# Nanobody substitutions at the surface of an Ig-like domain

The starting design was a 120-residue nanobody that lay across the strands and adjoining loops of its target, an Ig-like domain-containing protein from Protacanthopterygii. All structures were predicted, and every outcome was computed from their interfaces rather than measured.

Target sequence: MMRVLYLLLLCETSVQLQCDKTVIQANVGSGFSLLCQYQTNRYLFSKKYWCRGESRSTCVILMDSDHLTNRELRHRSQIIDAQRRGLFIIMTDLKLEDTGVYWVGIDKIHADIMTSINLIVTFVAVSKPMVWPLSSMGDTCWGQPVTVHCASAKGTSVQYTWYQSTQPQDIQFQSSADLHLHCGIVEEDSQYYCSASNDVSSQHSGMVSVQVLKPSEEDCIYRFAMEGKC

Starting nanobody: EVQLAESGGGLVEPGGSLRLSCAASGRTSNILFMGWGRQAPGKQRELVATIGIGDSIYYVDSVKGRFTISRDNAKNTVYLQMNSLKPEDTAVYYCNAVVPINGNFAKRSWGQGTQVTVSS

Folding the sequences together gives this model.
């Protein structure tokens, strides 16, 4: 009796609106896509909305399926009613202040159908950036012109700058995740490192040493060393 | 070794969308980054988007605002949502994984590629 009633209660919880997440964790500057399913045979033409508030009664509508209602989020959010394929809520370029309680709702004459979503947006410090060549995967020591890519595995909104190591002060060489070592760019033996930074942190990569074996604008040869390699 | 399996390529009209998927298998515990590169006919392969294990994300400028990289850690899978596609996006798209050689340097492995064609 009790076990059958318990199973019947679980089966009778016919979900009229169910989303694939109830908690969304995301980093500053990233985004999310939330997919919700609803009973299309009942609510195909009902207005759907995305609102923010601690409770159902305090929820302020940000977006709905008919037209935009919040000017501040117009460029960063989208609601797409794809019917049988589901209801998509998309936000991009997330900010710390976006952290809070949200609701996906379906407008009804009586009580709206609503389900809550907890959005948590965090700022993350950079990790020590790693470097690797893009064009010559088999031989990192010798070569034709290569591009060396720099990336931090952790960090929100990371910016990258390559520096040439010099005395008395290092020189900003390229403001990019990529160090472009094309023929004609490097005329003398030199050393470079990548700085990864965001608003809360900064770290730099290991040293990339470049030896100019054959200077040329078209047929140069660089010898390429990274600490512990070659 | 890491094996990479791409899917989701195809033919689409300008302004359309595609979602690419890449599943990693084998020795996946050492992967620091996964991402996508592309190679158009007669051009060099370029990096398109990269995501680190700590969710640090990189996009090449030509796709910012149109493409979104994401991953599912439980499935060792990365996705590239490509929106507002242009004829210039036509290329073979390659999944890649980046593993450390040591504490400062890494190397990259590529998948077999999936064709994306954007034509009217």
């Amino acid at each position: 009796m009790m076990r059958v009633l318990y199973l019947l209660l679980l089966c009778e919880t016919s979900v009229q609106l169910q989303c694939d997440k109830t908690v969304i964790q995301a980093n500053v500057g990233s985004g999310f896509s939330l997919l919700c399913q609803y009973q299309t045979n009942r609510y195909l033409f009902s207005k759907k909305y995305w609102c923010r508030g601690e409770s159902r009664s305090t929820c302020v509508i940000l977006m709905d399926s008919d037209h935009l209602t919040n000017r501040e989020l117009r460029h960063r959010s989208q609601i797409i009613d794809a019917q049988r394929r589901g209801l998509f809520i998309i936000m991009t370029d997330l900010k710390l202040e976006d952290t809070g309680v949200y609701w996906v709702g379906i407008d009804k004459i009586h009580a709206d159908i609503m389900t809550s979503i907890n959005l948590i947006v965090t700022f993350v410090a950079v990790s020590k950036p790693m470097v690797w060549p893009l064009s010559s995967m088999g031989d990192t020591c010798w070569g034709q012109p290569v591009t060396v890519h720099c990336a931090s595995a952790k960090g929100t909104s990371v910016q990258y700058t390559w520096y040439q190591s010099t005395q008395p002060q290092d020189i900003q060489f390229q403001s990019s995740a990529d160090l472009h070592l094309h023929c004609g760019i490097v005329e003398e033996d030199s050393q470079y490192y990548c700085s990864a930074s965001n608003d809360v942190s900064s770290q730099h990569s290991g040293m990339v040493s470049v030896q100019v074996l054959k200077p040329s604008e078209e047929d140069c040869i660089y010898r390429f060393a990274m600490e512990g390699k070659c | 070794e890491v094996q990479l399996a791409e899917s989701g390529g195809g033919l689409v009209e300008p302004g359309g969308s595609l979602r690419l998927s890449c599943a990693a298998s084998g020795r996946t515990s050492n992967i620091l980054f996964m991402g996508w590169g592309r190679q158009a006919p007669g051009k060099q392969r370029e990096l398109v988007a990269t995501i680190g294990i700590g969710d640090s994300i990189y996009y090449v400028d030509s796709v910012k605002g149109r493409f979104t990289i994401s991953r599912d850690n439980a499935k060792n899978t990365v996705y590239l949502q490509m929106n507002s596609l242009k004829p210039e996006d036509t290329a073979v798209y390659y999944c890649n994984a980046v593993v450390p050689i040591n504490g400062n340097f890494a190397k990259r492995s590529w998948g077999q590629g999936t064709q994306v064609t954007v034509s009217s």

Residues are numbered sequentially along each chain, not by an antibody scheme. In the binder's CDR1 loop, Leu32 and Phe33 rested on target Met130, with Phe33 also covering Trp132 and Ala151 through Ala153. In CDR2, Gly54 and Ser56 formed backbone hydrogen bonds with target Ala153. In CDR3, Asn104 and Ala106 paired with the backbone of target Val131, Phe105 lay against Val131, Met226 and Glu227, and Arg108 reached Trp132 and Leu134. This design served as the first lead.

## Step 1

Changing binder Val98 to Arg and Asn102 to Ser gave a variant that ranked lower than the start. Val98 had rested on target Trp132, and Asn102 had hydrogen-bonded to the backbone of target Glu227. The variant could not be placed reliably. A long, charged side chain may fit poorly beside the tryptophan, but neither substitution was tested alone.

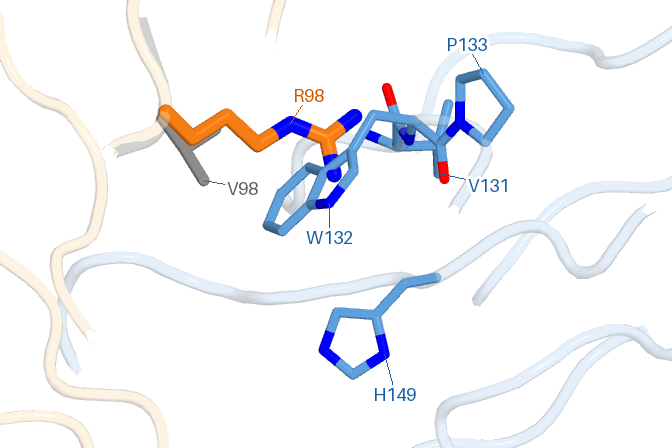
Val98 to Arg is overlaid on the earlier pose near target Val131, Trp132 and His149, with the old side chain gray, the new one orange and target residues blue. These views use one predicted model apiece and draw its polar contacts as dashes; the description keeps to bonds found in a majority of the models.

## Step 2

With Asn102 to Lys and Phe105 to Asn, the modelled interface deteriorated. No dependable pose emerged. A small, polar asparagine would probably cover less of target Val131 and Met226 than the ring had, although losing the hydrogen bond from binder Asn102 may also have mattered.

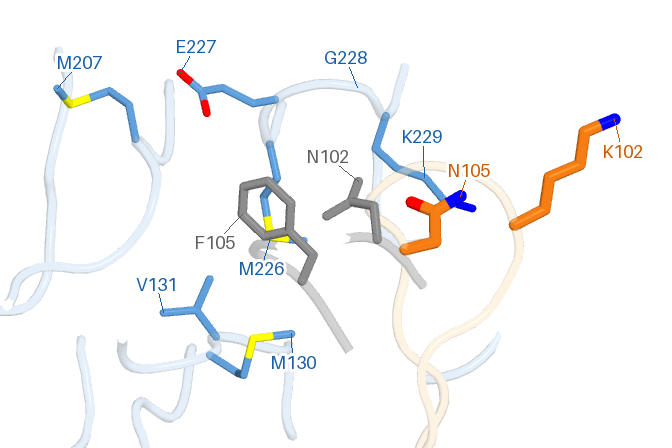
Phe105 to Asn and Asn102 to Lys are overlaid on the earlier pose near target Val131, Met226 and Glu227.

## Step 3

Leu32 to Gly, paired with Lys107 to Tyr, came out behind in the prediction. Leu32 had touched target Met130, whereas Lys107 had no consistent partner. The variant's position was uncertain, but removing a hydrophobic contact with the methionine was a plausible cost.

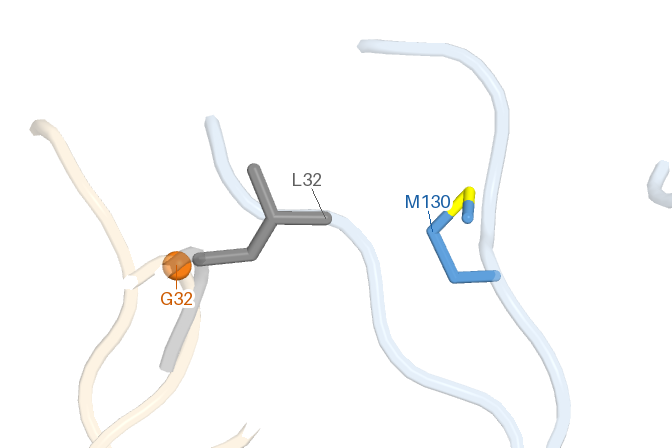
Leu32 to Gly is superimposed on the earlier pose beside target Met130.

## Step 4

The variant carrying Asp55 to Tyr and Phe105 to Ser ranked lower. Asp55 had only grazed target Asn27 and Ala153, so replacing the well-packed Phe105 ring with a small hydroxyl group seemed the likelier cause. The model offered no trustworthy arrangement in which to check this.

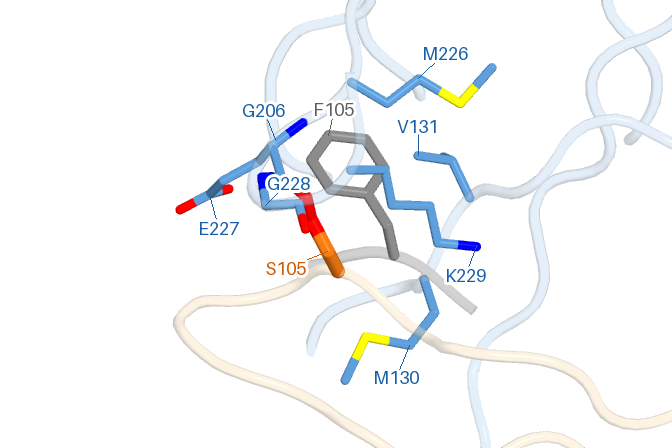
Phe105 to Ser is shown with target Val131, Met226 and Glu227.

## Step 5

On its own, Gly54 to Ser made the modelled interface deteriorate. The glycine had bonded backbone to backbone with target Ala153, and the serine variant had no well-defined placement. Glycine readily adopts backbone angles that other residues disfavor, so serine may have shifted the loop's preferred shape.

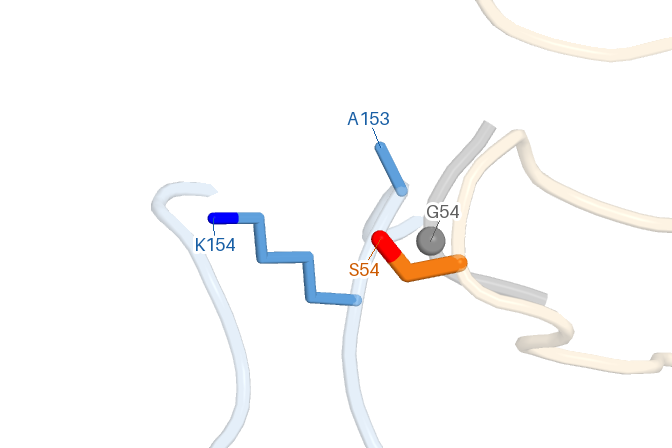
Gly54 to Ser is shown beside target Ala153 and Lys154.

## Step 6

Gly54 to Asp with Val99 to Leu ranked lower, leaving the starting design as the current lead. The new contacts could not be established. Because Val99 had made no steady contact, a disturbance of the pairing between binder position 54 and target Ala153 was the simpler inference.

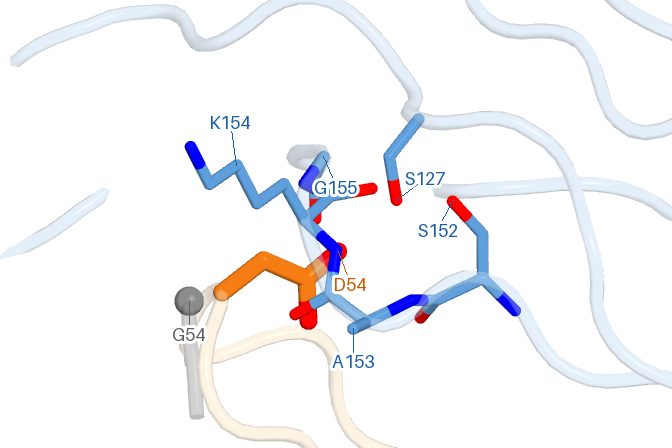
Gly54 to Asp is overlaid on the earlier pose near target Ser152, Ala153 and Lys154.

## Step 7

The single substitution Asp55 to Gly came out ahead in the prediction and was carried forward. Where the aspartate had only brushed target Asn27 and Ala153, the glycine formed a backbone hydrogen bond with Ala153. Removing the side chain probably let CDR2 settle against the target's main chain.

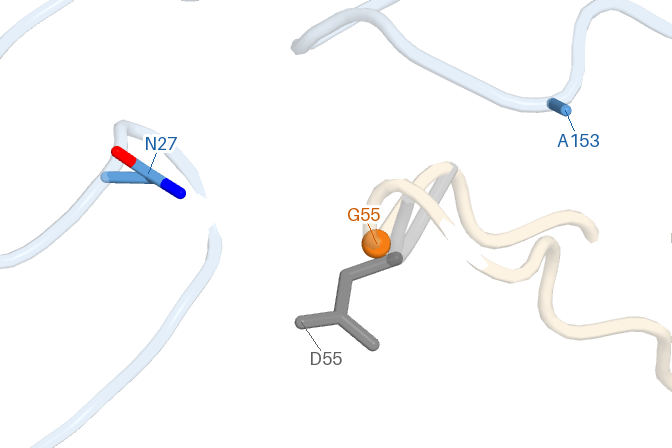
Asp55 to Gly is shown with target Asn27 and Ala153.

## Step 8

Phe33 to Leu, combined with Gly55 to Val, ranked far lower than the current lead. Phe33 had spanned target Met130, Trp132 and Ala151 through Ala153, a patch that the smaller leucine might not cover. Branched valine could also have hindered the new backbone bond to Ala153. With no reliable pose, both explanations remained open.

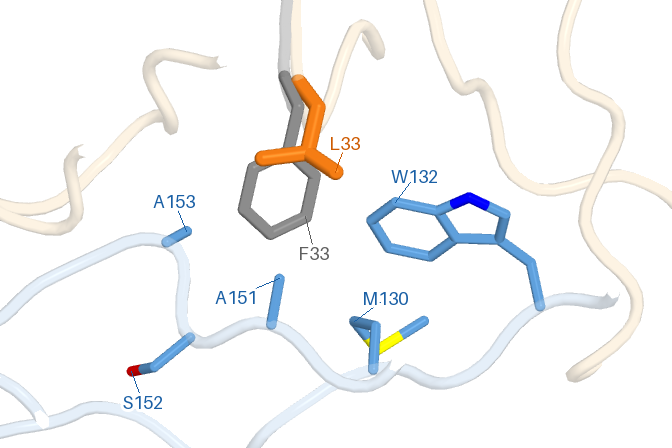
Phe33 to Leu is superimposed on the earlier pose among target Met130, Trp132 and Ala153.

## Step 9

After Gly55 to His and Phe105 to Glu, the modelled interface deteriorated. The variant's placement was unresolved. Histidine may have disrupted the bond to target Ala153, while glutamate would have brought a negative charge to a largely nonpolar patch beside target Glu227.

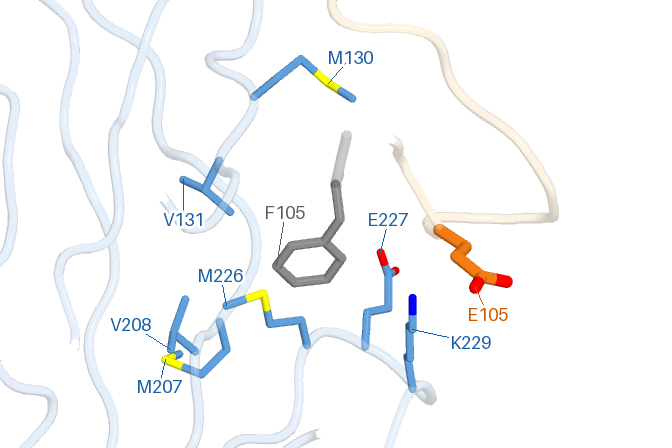
Phe105 to Glu is overlaid on the earlier pose near target Val131, Met226 and Glu227.

## Step 10

Gly103 to Glu and Phe105 to Tyr together improved the modelled interface, and both entered the current lead. Tyrosine kept the ring's contacts with target Val131, Met226 and Glu227 and added hydrogen bonds to the backbones of Met207 and Glu227. Glu103, like the glycine before it, only skimmed target Lys128 and Met130. The visible gain was at position 105, but neither substitution could be credited separately.

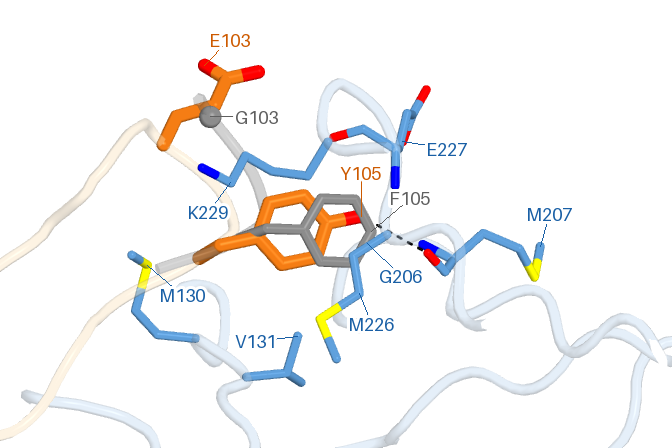
Phe105 to Tyr and Gly103 to Glu are shown with target Met130, Met207, Met226 and Glu227.

## Step 11

Gly54 to Ile with Arg108 to Met ranked about level with the current lead and was not kept. Ile54 lay against target Ala153 and Lys154, but the backbone bonds from binder positions 54 through 56 to Ala153 disappeared. Met108 gave up arginine's hydrogen bond to target Leu134 while contacting both Leu134 and Trp132. Binder Leu47 and Tyr105 also gained contacts with target Leu134 and Gly206, respectively. Added packing may have offset the lost bonds.

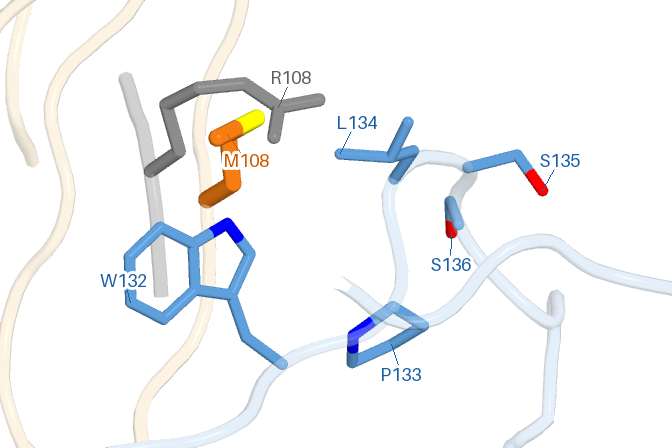
Arg108 to Met is shown beside target Trp132, Pro133 and Leu134.

## Step 12

Gly54 to Glu and Pro100 to Ala came out far behind in the prediction. No convincing pose was found. A charge at position 54 may have upset the pairing with target Ala153. Pro100 had scarcely reached target Met130, but its rigid ring might have helped shape CDR3.

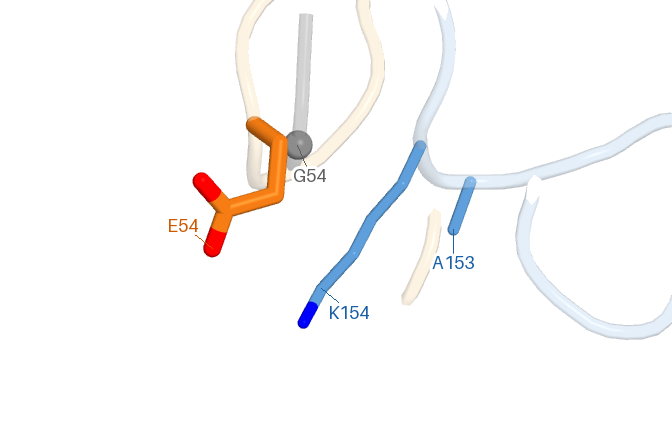
Gly54 to Glu is shown with target Ala153 and Lys154.

## Step 13

When Gly54 to Asp was combined with Glu103 to Gly, the modelled interface deteriorated sharply. The variant lacked a credible placement, as had the others with an acidic residue at position 54, opposite target Ala153. Glu103 had made only marginal contact, yet a cost from removing it could not be excluded.

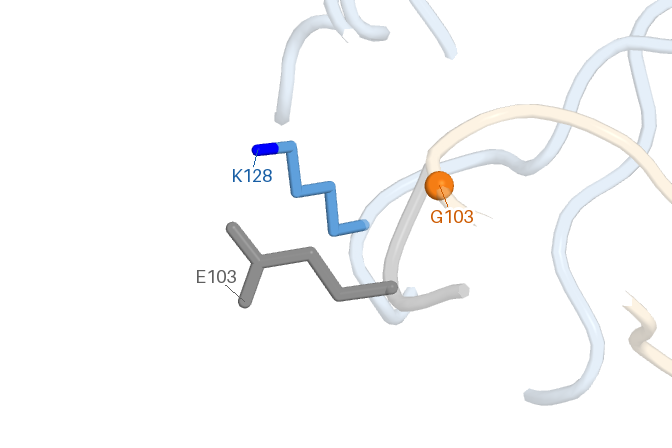
Glu103 to Gly is superimposed on the earlier pose beside target Lys128.

## Step 14

Tyr105 to Phe with Arg108 to Ile ranked far higher and became the current lead. Phe105 lost tyrosine's hydrogen bonds but nestled against target Gly206 and Met207 as well as Val131, Met226 and Glu227. Ile108 lost arginine's bond to the target Leu134 backbone, kept the packing there and added Trp132. In the binder framework, Trp110 now hydrogen-bonded to that backbone, and Leu47 also reached Leu134. A compact hydrophobic residue at 108 may have let the framework approach, although the two substitutions were not separated.

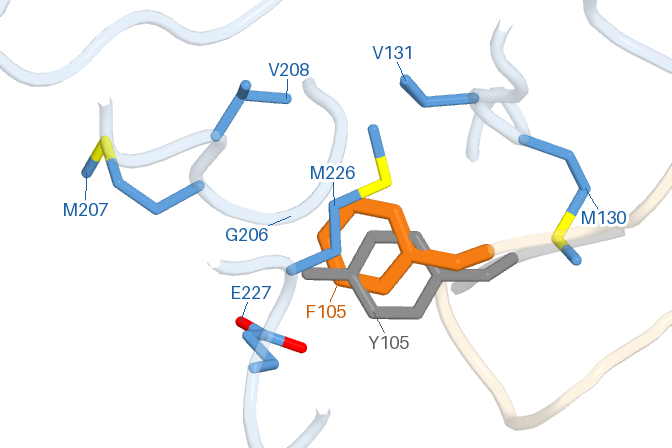
Tyr105 to Phe is shown among target Val131, Gly206, Met207 and Met226.

## What the predictions favor

The design from step 14 was the best overall, with a confidently predicted interface that ranked far higher than the start. Its net substitutions were Asp55 to Gly, Gly103 to Glu and Arg108 to Ile.

Final nanobody: EVQLAESGGGLVEPGGSLRLSCAASGRTSNILFMGWGRQAPGKQRELVATIGIGGSIYYVDSVKGRFTISRDNAKNTVYLQMNSLKPEDTAVYYCNAVVPINENFAKISWGQGTQVTVSS

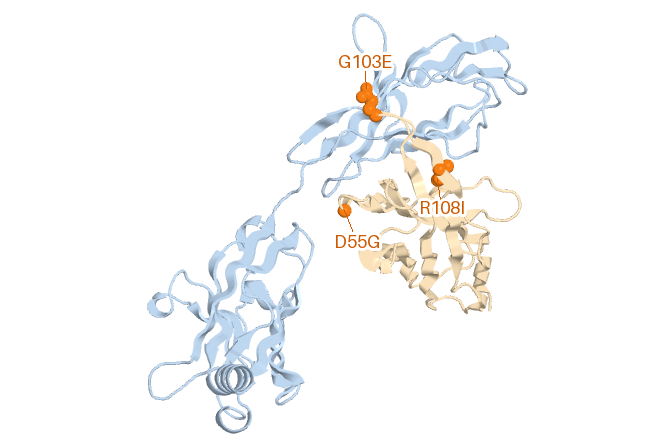
The final complex is shown with the target pale blue, the binder pale orange and the side chains that differ from the start as orange spheres.

The predictions favor a binder that pairs with the target's backbone at Ala153 and Val131, through binder residues 54 through 56 and through Asn104 and Ala106, respectively. Glycine is preferred at 54 and 55, the only positions tested by single substitutions, although isoleucine at 54 was tolerated alongside Met108.

Around these bonds, the models favor hydrophobic cover: binder Leu32, Phe33 and Val98 over target Met130 and Trp132, binder Leu47 and Tyr58 against target His149, an aromatic ring at 105 against target Val131 and Met226, and a nonpolar residue such as isoleucine at 108 beside target Trp132 and Leu134. The contacts did not establish a role for binder Glu103.

The predictions argue against serine or acidic residues at 54, side chains larger than glycine's at 55, and nonaromatic polar residues at 105. Smaller residues at 32 or 33 and arginine at 98 also appear best avoided, though most of these cautions rest on paired substitutions.